How does an antibody grip a surface that mixes hydrophobic helical patches with exposed acids, arginines and bare loop backbone? It has to cover the greasy parts without leaving buried polar groups unpartnered. That is our problem at this site on an acyl-CoA synthetase from Xanthomonadales, and our binder is an antibody Fv.

The target sequence, possibly just one domain: MSYTSEQLAALERALATGEQRVNFGDRTVEYRSIDDLIAAIGVVRHGLEEQAIAAGTVKRRPRRVVVNTDKAT

The starting binder: VH: EVQLVESGGDLVKPGGSLKLSCAASGFTSGLIIESWVRQTPDKRLEWVATILVLNGLTYYPDTVKGRFTISRDNAKNTLYLQMSSLKSEDTAMYYCTRLELDLSTLKPLFNYWGQGTSVTVSS VL: NIMMTQSPSSLAVSAGEKVTMNCKSSQSLFRSILQLNSLAWYQQKPGQSPKLLIYWASTRASGVPDRFTGSGSGTDFTLTISSVQTEDLAVYYCHQMSFVGGNTFGGGTKLEIK

Predicted structure:
Amino acid sequence: MSYTSEQLAALERALATGEQRVNFGDRTVEYRSIDDLIAAIGVVRHGLEEQAIAAGTVKRRPRRVVVNTDKAT
Amino acid sequence: EVQLVESGGDLVKPGGSLKLSCAASGFTSGLIIESWVRQTPDKRLEWVATILVLNGLTYYPDTVKGRFTISRDNAKNTLYLQMSSLKSEDTAMYYCTRLELDLSTLKPLFNYWGQGTSVTVSS
Amino acid sequence: NIMMTQSPSSLAVSAGEKVTMNCKSSQSLFRSILQLNSLAWYQQKPGQSPKLLIYWASTRASGVPDRFTGSGSGTDFTLTISSVQTEDLAVYYCHQMSFVGGNTFGGGTKLEIK
């Protein structure tokens, strides 16, 4: 599935304002919870990153996972 | 590196009020979700409040809703829990927690816990 | 609200033995948008704050030894320690993951070393 930066911007605006209803221009989606909105942002951000990697415009970045650490990224 | 330090725990009478503080130090990244979690004398863990730092939205379980208020001073990087109408069942060690979440992967980059501050509600 | 039930409440084993503990939720923890189960496991050693061991049901947090394995889906989850070490003496909590609200913990399983 293809994702756009406009879709991401709409989702991020909704998160910043605490809205669960997101207008994508051609349709409006109501998320059941803020958790689902955060999840949708993650899906779209990941998808855009994968699209950019496939297009050769960015380099795949390492994932850093840290729990109970003395250090922050 | 983030460190969380709680303070303000005390002995209070039923019906009383208390304000807890959690000072955070260090640089932050990702989506920041801060919470208070308490541990009762029987060692059960109970979530009591969450604030989403990005937009200031707050969330509470029914057990404390209307009595507890989570808030944050972003300039001081300090989290608060204002508690009122305290009951004996509010007796616990209160932990400040912070989740720093990578929005692209939804993996917890960091999950910090303070050492706790003790609250006792007793006559 | 989602209720989290852990079993057993306590157990004691000898070092080197395999340990299995269970967590059951009153509702499915499967998140369809993510295709992941929103369950975490925490370890709390005596005198310490809890420490995240497992997230998304089966992913070990950084620095967690591979003897710790999380498994399960939906409403039934398991934490397994394949060869218990003395430093594994702790209470283990399962936790329904929610970024905002609905963060519930199980009652804990206390692991003792004989």
């Amino acid at each position: 599935m293809s994702y756009t930066s406009e879709q991401l911007a709409a989702l991020e605006r909704a998160l910043a304002t605490g809205e669960q209803r997101v207008n994508f221009g051609d349709r409006t989606v109501e998320y059941r919870s803020i958790d689902d909105l955060i999840a949708a942002i993650g899906v779209v951000r990941h998808g855009l990153e994968e699209q950019a990697i496939a297009a050769g415009t960015v380099k795949r970045r390492p994932r850093r996972v840290v729990v109970n650490t003395d250090k922050a990224t | 590196e983030v460190q969380l330090v709680e303070s303000g725990g005390d002995l209070v009478k039923p019906g009383g009020s208390l304000k807890l503080s959690c000072a955070a130090s260090g640089f932050t990244s990702g989506l920041i979700i801060e919470s208070w979690v308490r541990q009762t004398p029987d060692k059960r863990l109970e979530w009591v409040a969450t604030i989403l730092v990005l937009n200031g939205l707050t969330y509470y379980p029914d057990t404390v809703k209307g009595r507890f208020t989570i808030s944050r001073d972003n300039a001081k990087n300090t989290l608060y829990l204002q508690m009122s109408s305290l009951k004996s069942e509010d007796t616990a060690m209160y932990y400040c927690t912070r989740l720093e979440l990578d929005l692209s992967t939804l993996k917890p980059l960091f999950n910090y816990w303070g050492q706790g501050t003790s609250v006792t509600v007793s006559s | 609200n989602i209720m989290m039930t852990q079993s057993p409440s306590s157990l004691a084993v000898s070092a080197g033995e395999k340990v299995t503990m269970n967590c059951k939720s009153s509702q499915s923890l499967f998140r369809s948008i993510l295709q992941l189960n929103s369950l975490a496991w925490y370890q709390q050693k005596p005198g310490q704050s809890p420490k995240l061991l497992i997230y998304w049901a089966s992913t070990r947090a950084s620095g967690v030894p591979d003897r710790f394995t999380g498994s399960g889906s939906g409403t039934d989850f398991t934490l397994t320690i394949s060869s218990v070490q003395t430093e594994d003496l702790a209470v283990y909590y399962c936790h329904q993951m929610s970024f905002v609200g609905g963060n519930t913990f199980g009652g804990g399983t206390k692991l003792e070393i004989k």

Every structure is modelled, and every gain, loss or tie is a computational estimate, with nothing measured. H: and L: mark the heavy and light chains, numbered sequentially, and residues without a prefix belong to the target. We compare each variant with the reference, the best design so far.

## Aromatics in CDR-H3

With H:L103Y+H:L106F in place, predicted binding is far weaker than for the starting design. H:L103 originally rests against R45, and H:L106 against I38, A39 and G42. The variant has no reliable docked arrangement, so we can only suspect that one or both rings are too bulky here. We keep the leucines.

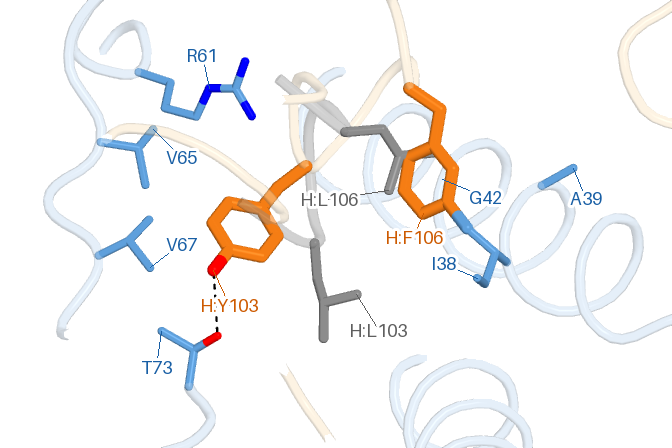
H:L103Y+H:L106F near I38, A39 and G42, with old side chains gray, new ones orange and target residues blue. In every panel, a dashed line is a polar contact in that particular model; the text follows the consensus of the predictions, so the two can differ.

## Trimming CDR-H2

With H:L54V+L:Y55H, the binder appears in the model to bind about as tightly. It settles a little differently, but valine reaches L15 just as leucine does, suggesting some latitude in aliphatic size. L:55, a framework position, stays off the target. The reference stands.

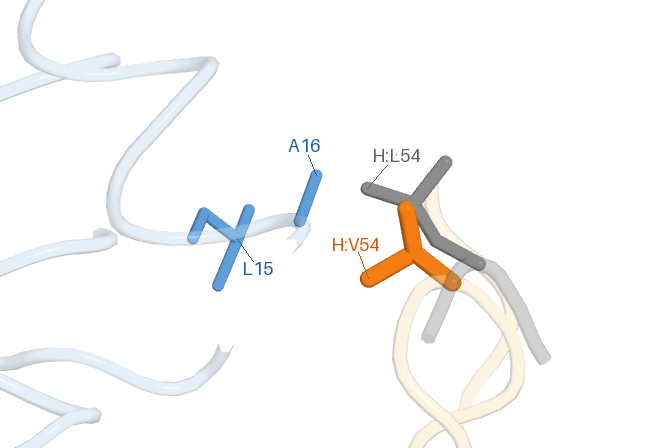
H:L54V beside L15 and A16.

## Exchanging polar and hydrophobic residues

Scoring H:N111L+L:L34R+L:V100S suggests much poorer predicted binding. In the reference, H:N111 makes no stable contact, L:L34 covers A39, and L:V100 meets I34 while its backbone hydrogen-bonds to D35. No dependable complex emerges. Putting polar groups against those hydrophobic partners is a plausible cause, and we leave all three changes behind.

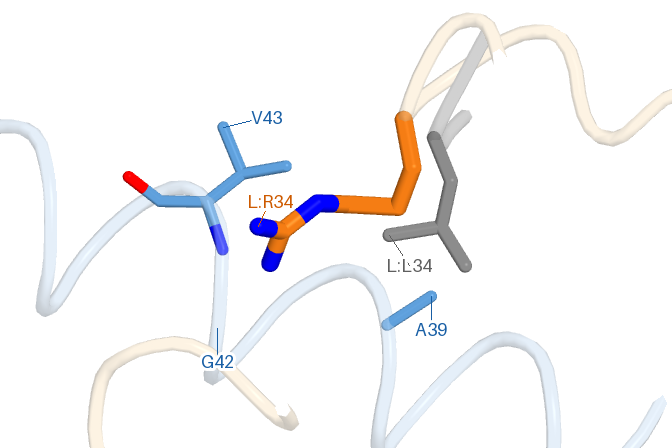
L:L34R overlaid on the reference pose, near A39, G42 and V43.

## An isomer and a methionine

The binder with H:L54I+H:K107M is a stronger predicted hit than the reference. The contact at H:54 moves from L15 to A16, and neighbouring H:N55 now lies against G18. Methionine only grazes R63, as lysine does. Better seating of CDR-H2 could explain this, as could removing a positive charge near an arginine. Both changes enter the reference.

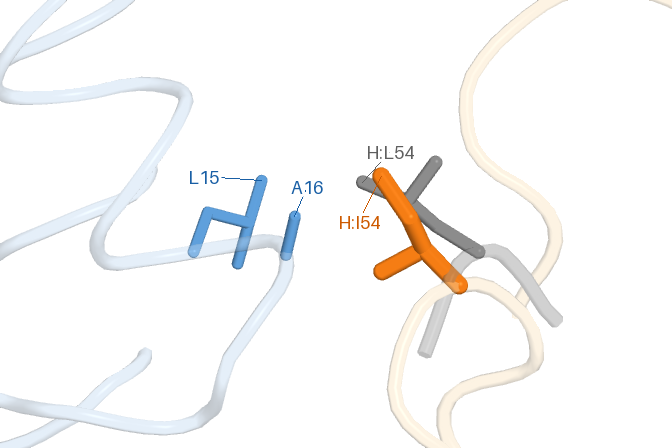
H:L54I beside L15 and A16.

## A proline and a charge reversal

With H:L106P+L:R31E in place, computed binding is weaker. L:R31 forms salt bridges with D35 and D36, whereas glutamate brings a like charge close to D36. Proline gives up leucine's contacts with A39 and G42 and merely brushes R63. As the binder moves, H:T105 reaches H46, but the L:V100 backbone bond to D35 disappears. Repulsion probably contributes, and we keep neither change.

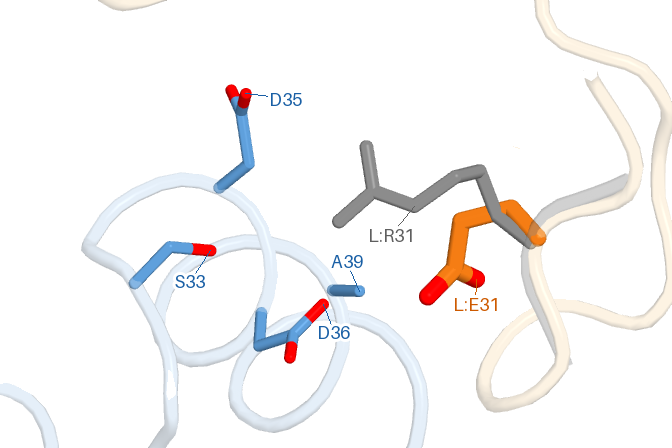
L:R31E near D35 and D36.

## Changes in CDR-H2 and CDR-L3

With H:L57P+L:M97R, the binder appears, computationally, to bind far less tightly. H:L57 normally lies against G18, and L:M97 has no lasting target contact. The variant cannot be placed with confidence. Proline may distort its loop, or arginine may disturb the antibody's own packing. The reference stays.

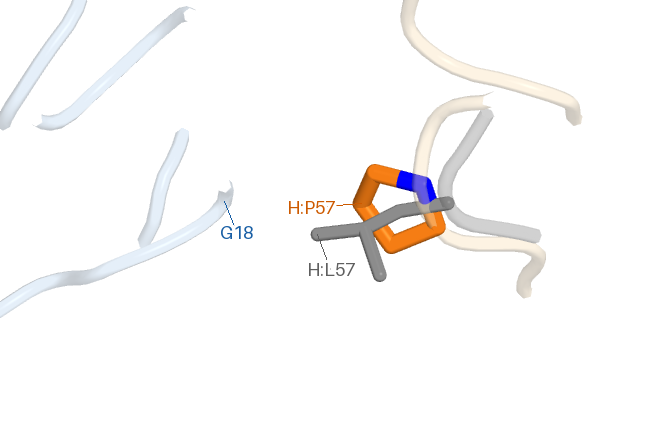
H:L57P overlaid on the reference pose, beside G18.

## Moving a ring along CDR-H3

Scoring H:S104G+H:T105F+H:F110D suggests better predicted binding. Threonine at H:105 has no stable partner, but phenylalanine lies against H46 and R63, whose flat groups suit an aromatic ring. Glycine trades serine's contact with R45 for a light touch on G42 and H46. H:110 is disengaged both before and after. In the adjusted pose, H:M107 gains I38 and H:L106 loses G42. The ring is an attractive explanation, though not an isolated one. We carry all three forward.

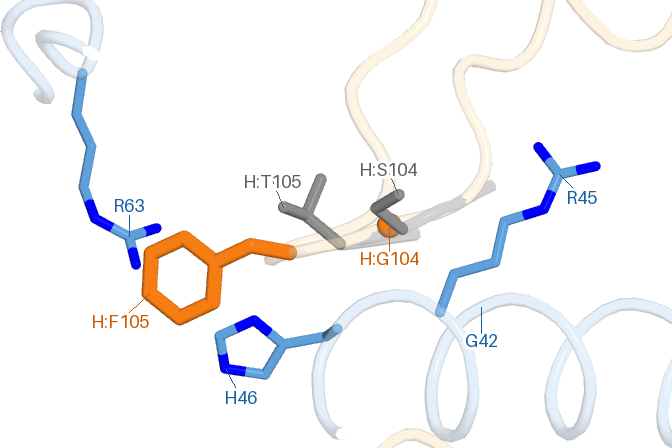
H:S104G+H:T105F among G42, R45, H46 and R63.

## Hydroxyls, an amide and an isomer

The binder with H:L57Q+H:L101I+H:L106S+L:G101S is a stronger computed hit. Glutamine preserves the contact with G18 and adds a hydrogen bond to its backbone. L:S101 hydrogen-bonds to D35, which glycine's lack of a side chain makes harder. H:101 loses a marginal touch on I38, and H:106, already disengaged, remains so. The binder repositions, giving up the L:S98 bond to D35 and the H:M107 packing against I38. The new hydrogen bonds may outweigh those losses. All four changes join the reference.

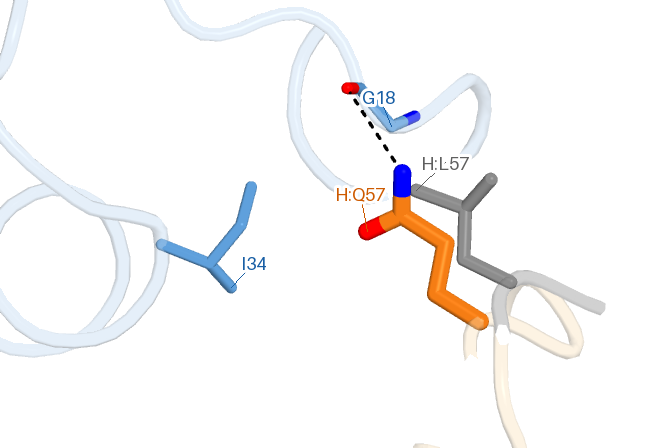
H:L57Q with G18 and I34.

## A larger ring, a shorter branch

With H:Y59W+L:I33V in place, predicted binding is much weaker. Tryptophan skims I34 just as tyrosine does. L:I33 spans D36 and A39, but valine reaches only A39. Elsewhere, H:L31 loses L15, H:Q57 loses its bond to G18, and L:V100 swaps I34 for S33. L:F99 picks up I34 and L:S98 regains D35, apparently without compensating. These conservative changes seem to unsettle contacts well beyond their own, and we drop both.

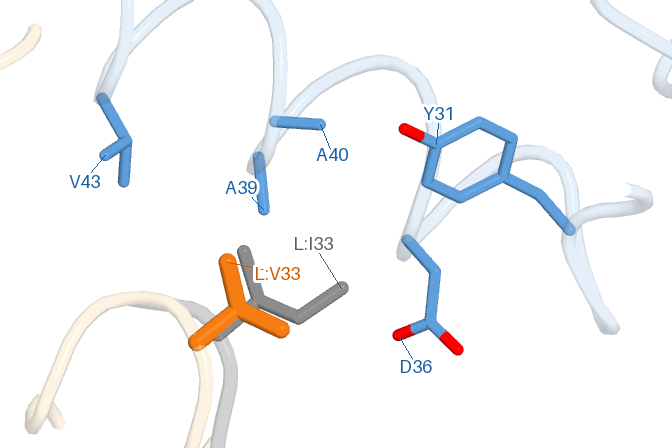
L:I33V near D36 and A39.

## Two starting residues restored

With H:M107K+H:D110F, the modelled binder appears to bind far less tightly. In the current reference, H:D110 has found a salt bridge with R64. Phenylalanine replaces that with a contact to V66. Lysine loses methionine's faint contacts with I38 and G42, and H:L103 leaves R45 as the complex rearranges. Both changes make the loop more positive, which probably suits this arginine-rich region poorly. We retain methionine and aspartate.

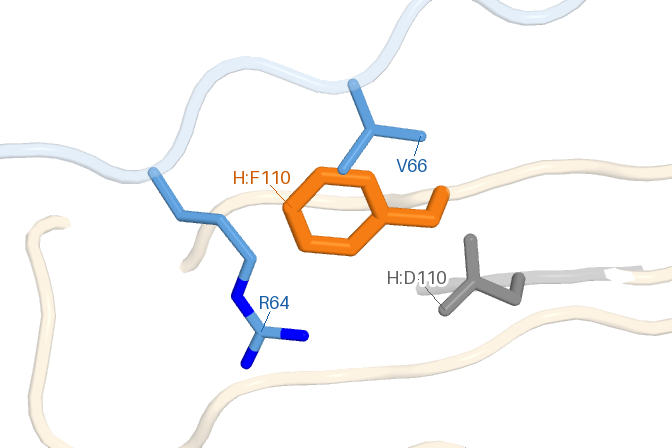
H:D110F near R64 and V66.

## Polar side chains in three loops

Scoring H:N55T+H:G104Y+H:D110Q+L:I33N suggests much poorer computed binding, and no trustworthy pose results. The changes put at risk the H:N55 hydrogen bond to the L15 backbone, the salt bridge with R64, and the L:I33 cover over D36 and A39. Tyrosine may also crowd the space by G42, R45 and H46. We cannot apportion blame, and we keep none.

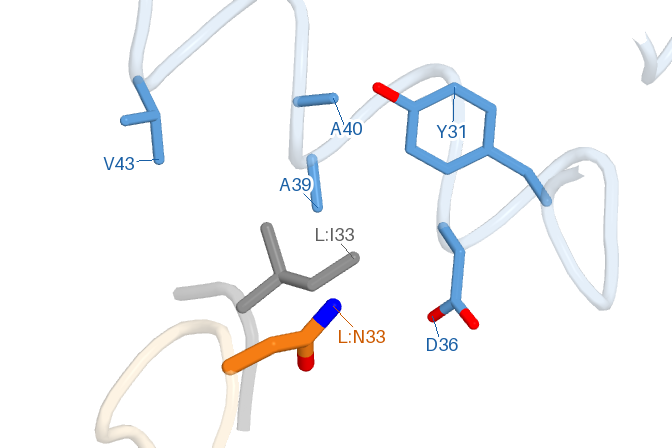
L:I33N overlaid on the reference pose, near D36 and A39.

## Redistributing heavy-chain bulk

The binder with H:I54F+H:Y59R+H:F105V+H:P108L is a far weaker predicted hit. In the reference, H:I54 meets L15 and A16, and H:F105 meets H46 and R63. H:Y59 and H:P108 only brush I34 and R64, respectively. Without a credible complex, crowding at H:54 and losing the ring at H:105 remain guesses. The reference holds.

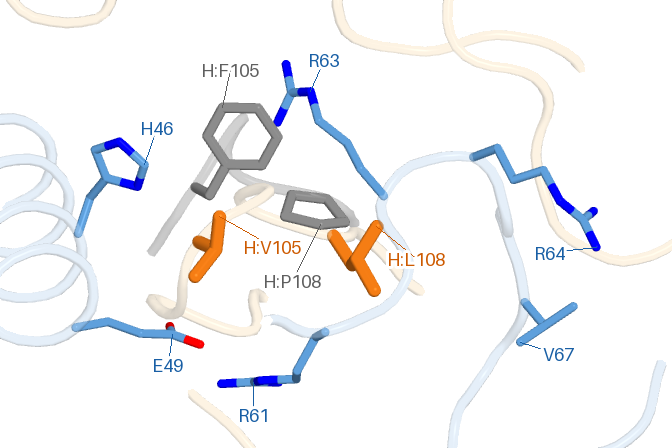
H:F105V+H:P108L near H46, R63 and R64.

## Histidines and a valine

With H:L31V+H:Q57H+L:S101H in place, modelled binding is much weaker. Valine loses the leucine's hold on L15 and I38. Histidine at H:57 still touches G18 but lacks the backbone hydrogen bond, and histidine at L:101 lets go of D35. L:S98 recovers its bond to D35 in the altered pose. Reach and geometry seem to matter, beyond simply being greasy or polar. We discard these changes.

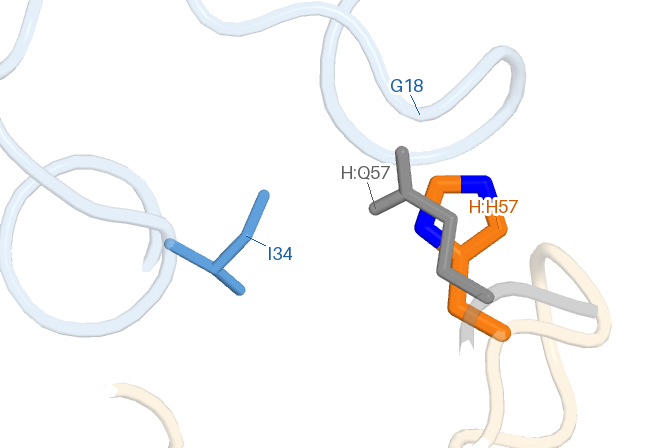
H:Q57H with G18 and I34.

## Around the aspartates

With L:R31S+L:V100Y, the binder appears in the prediction to bind less tightly. Serine loses the salt bridges to D35 and D36. Tyrosine keeps the backbone bond to D35 but not valine's contact with I34. The binder also moves, and L:S101 releases D35. Like the earlier glutamate variant, this points toward a positive charge at L:31, though neither isolates it. The reference is unchanged.

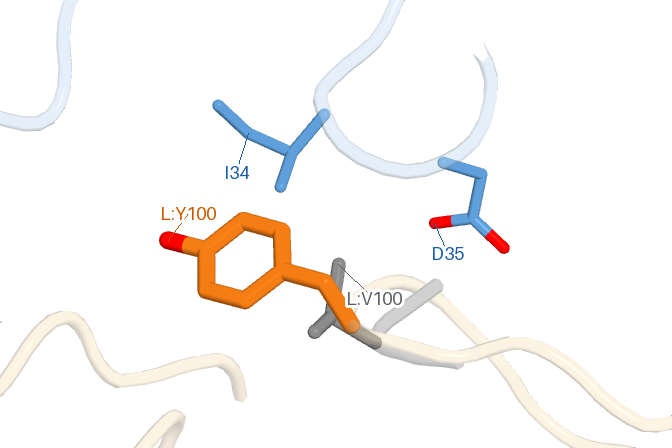
L:V100Y beside I34 and D35.

## Across the heavy-chain loops

Scoring H:L31P+H:L52Y+H:N55L+H:F105V suggests far poorer predicted binding, with no convincing docked structure. Proline replaces the leucine that spans L15 and I38, and tyrosine adds bulk where H:L52 just reaches L15 and I34. Leucine at H:55 cannot supply asparagine's side-chain hydrogen bond, and valine removes the ring beside H46 and R63. Any of these might contribute, and none is kept.

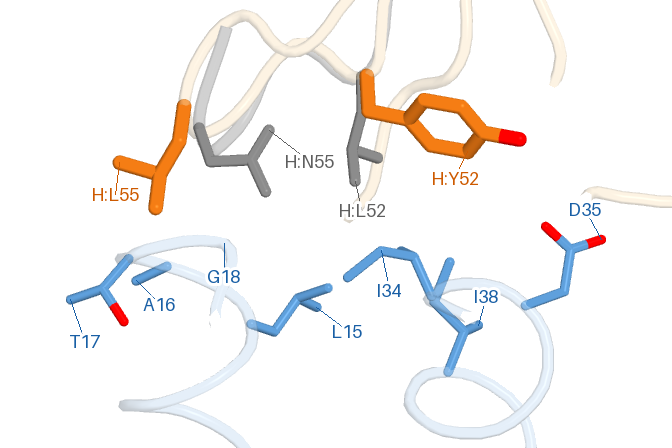
H:N55L+H:L52Y overlaid on the reference pose, near L15, G18 and I34.

## What this target wants

Our best design combines H:L54I+H:K107M, H:S104G+H:T105F+H:F110D and H:L57Q+H:L101I+H:L106S+L:G101S. It is predicted to bind far better than the start, with moderate confidence in the modelled interface.

Its sequence: VH: EVQLVESGGDLVKPGGSLKLSCAASGFTSGLIIESWVRQTPDKRLEWVATILVINGQTYYPDTVKGRFTISRDNAKNTLYLQMSSLKSEDTAMYYCTRLEIDLGFSMPLDNYWGQGTSVTVSS VL: NIMMTQSPSSLAVSAGEKVTMNCKSSQSLFRSILQLNSLAWYQQKPGQSPKLLIYWASTRASGVPDRFTGSGSGTDFTLTISSVQTEDLAVYYCHQMSFVSGNTFGGGTKLEIK

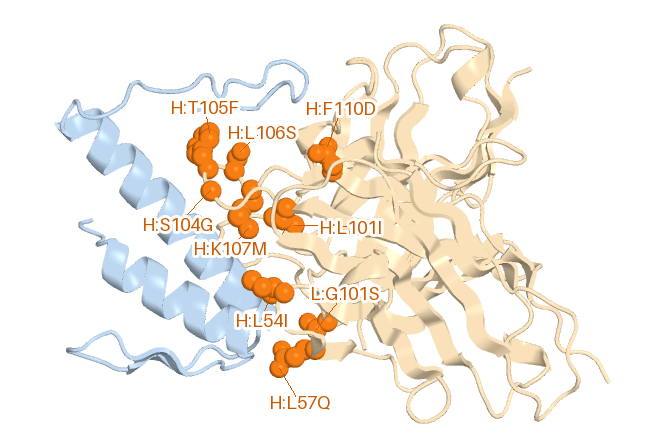
The final complex, with the target pale blue, the binder pale orange and side chains that differ from the start as orange spheres.

So what do the predictions favor, remembering that changes always come in groups? Around D35 and D36, they favor arginine at L:31, serine at L:101, and backbone hydrogen bonds from L:F99 and L:V100. Hydrophobic side chains surround that polar anchor: L:V100 against I34, L:F99 against I38, and L:I33 and L:L34 against A39.

From L15 to G18, they favor aliphatic H:L31 and H:I54, alongside amides at H:55 and H:57 that reach the target's backbone. On the basic side, they favor H:L103 against I41 and R45, an aromatic H:105 against H46 and R63, and an acidic H:110 facing R64, with glycine at H:104 and neutral methionine at H:107.

They argue against negative charge facing the aspartates, a more positive CDR-H3, shortening H:L31 or L:I33, and prolines at contacting positions. Extra bulk is also usually disfavored, so a new ring seems to need both room and a suitable partner, as it has at H:105.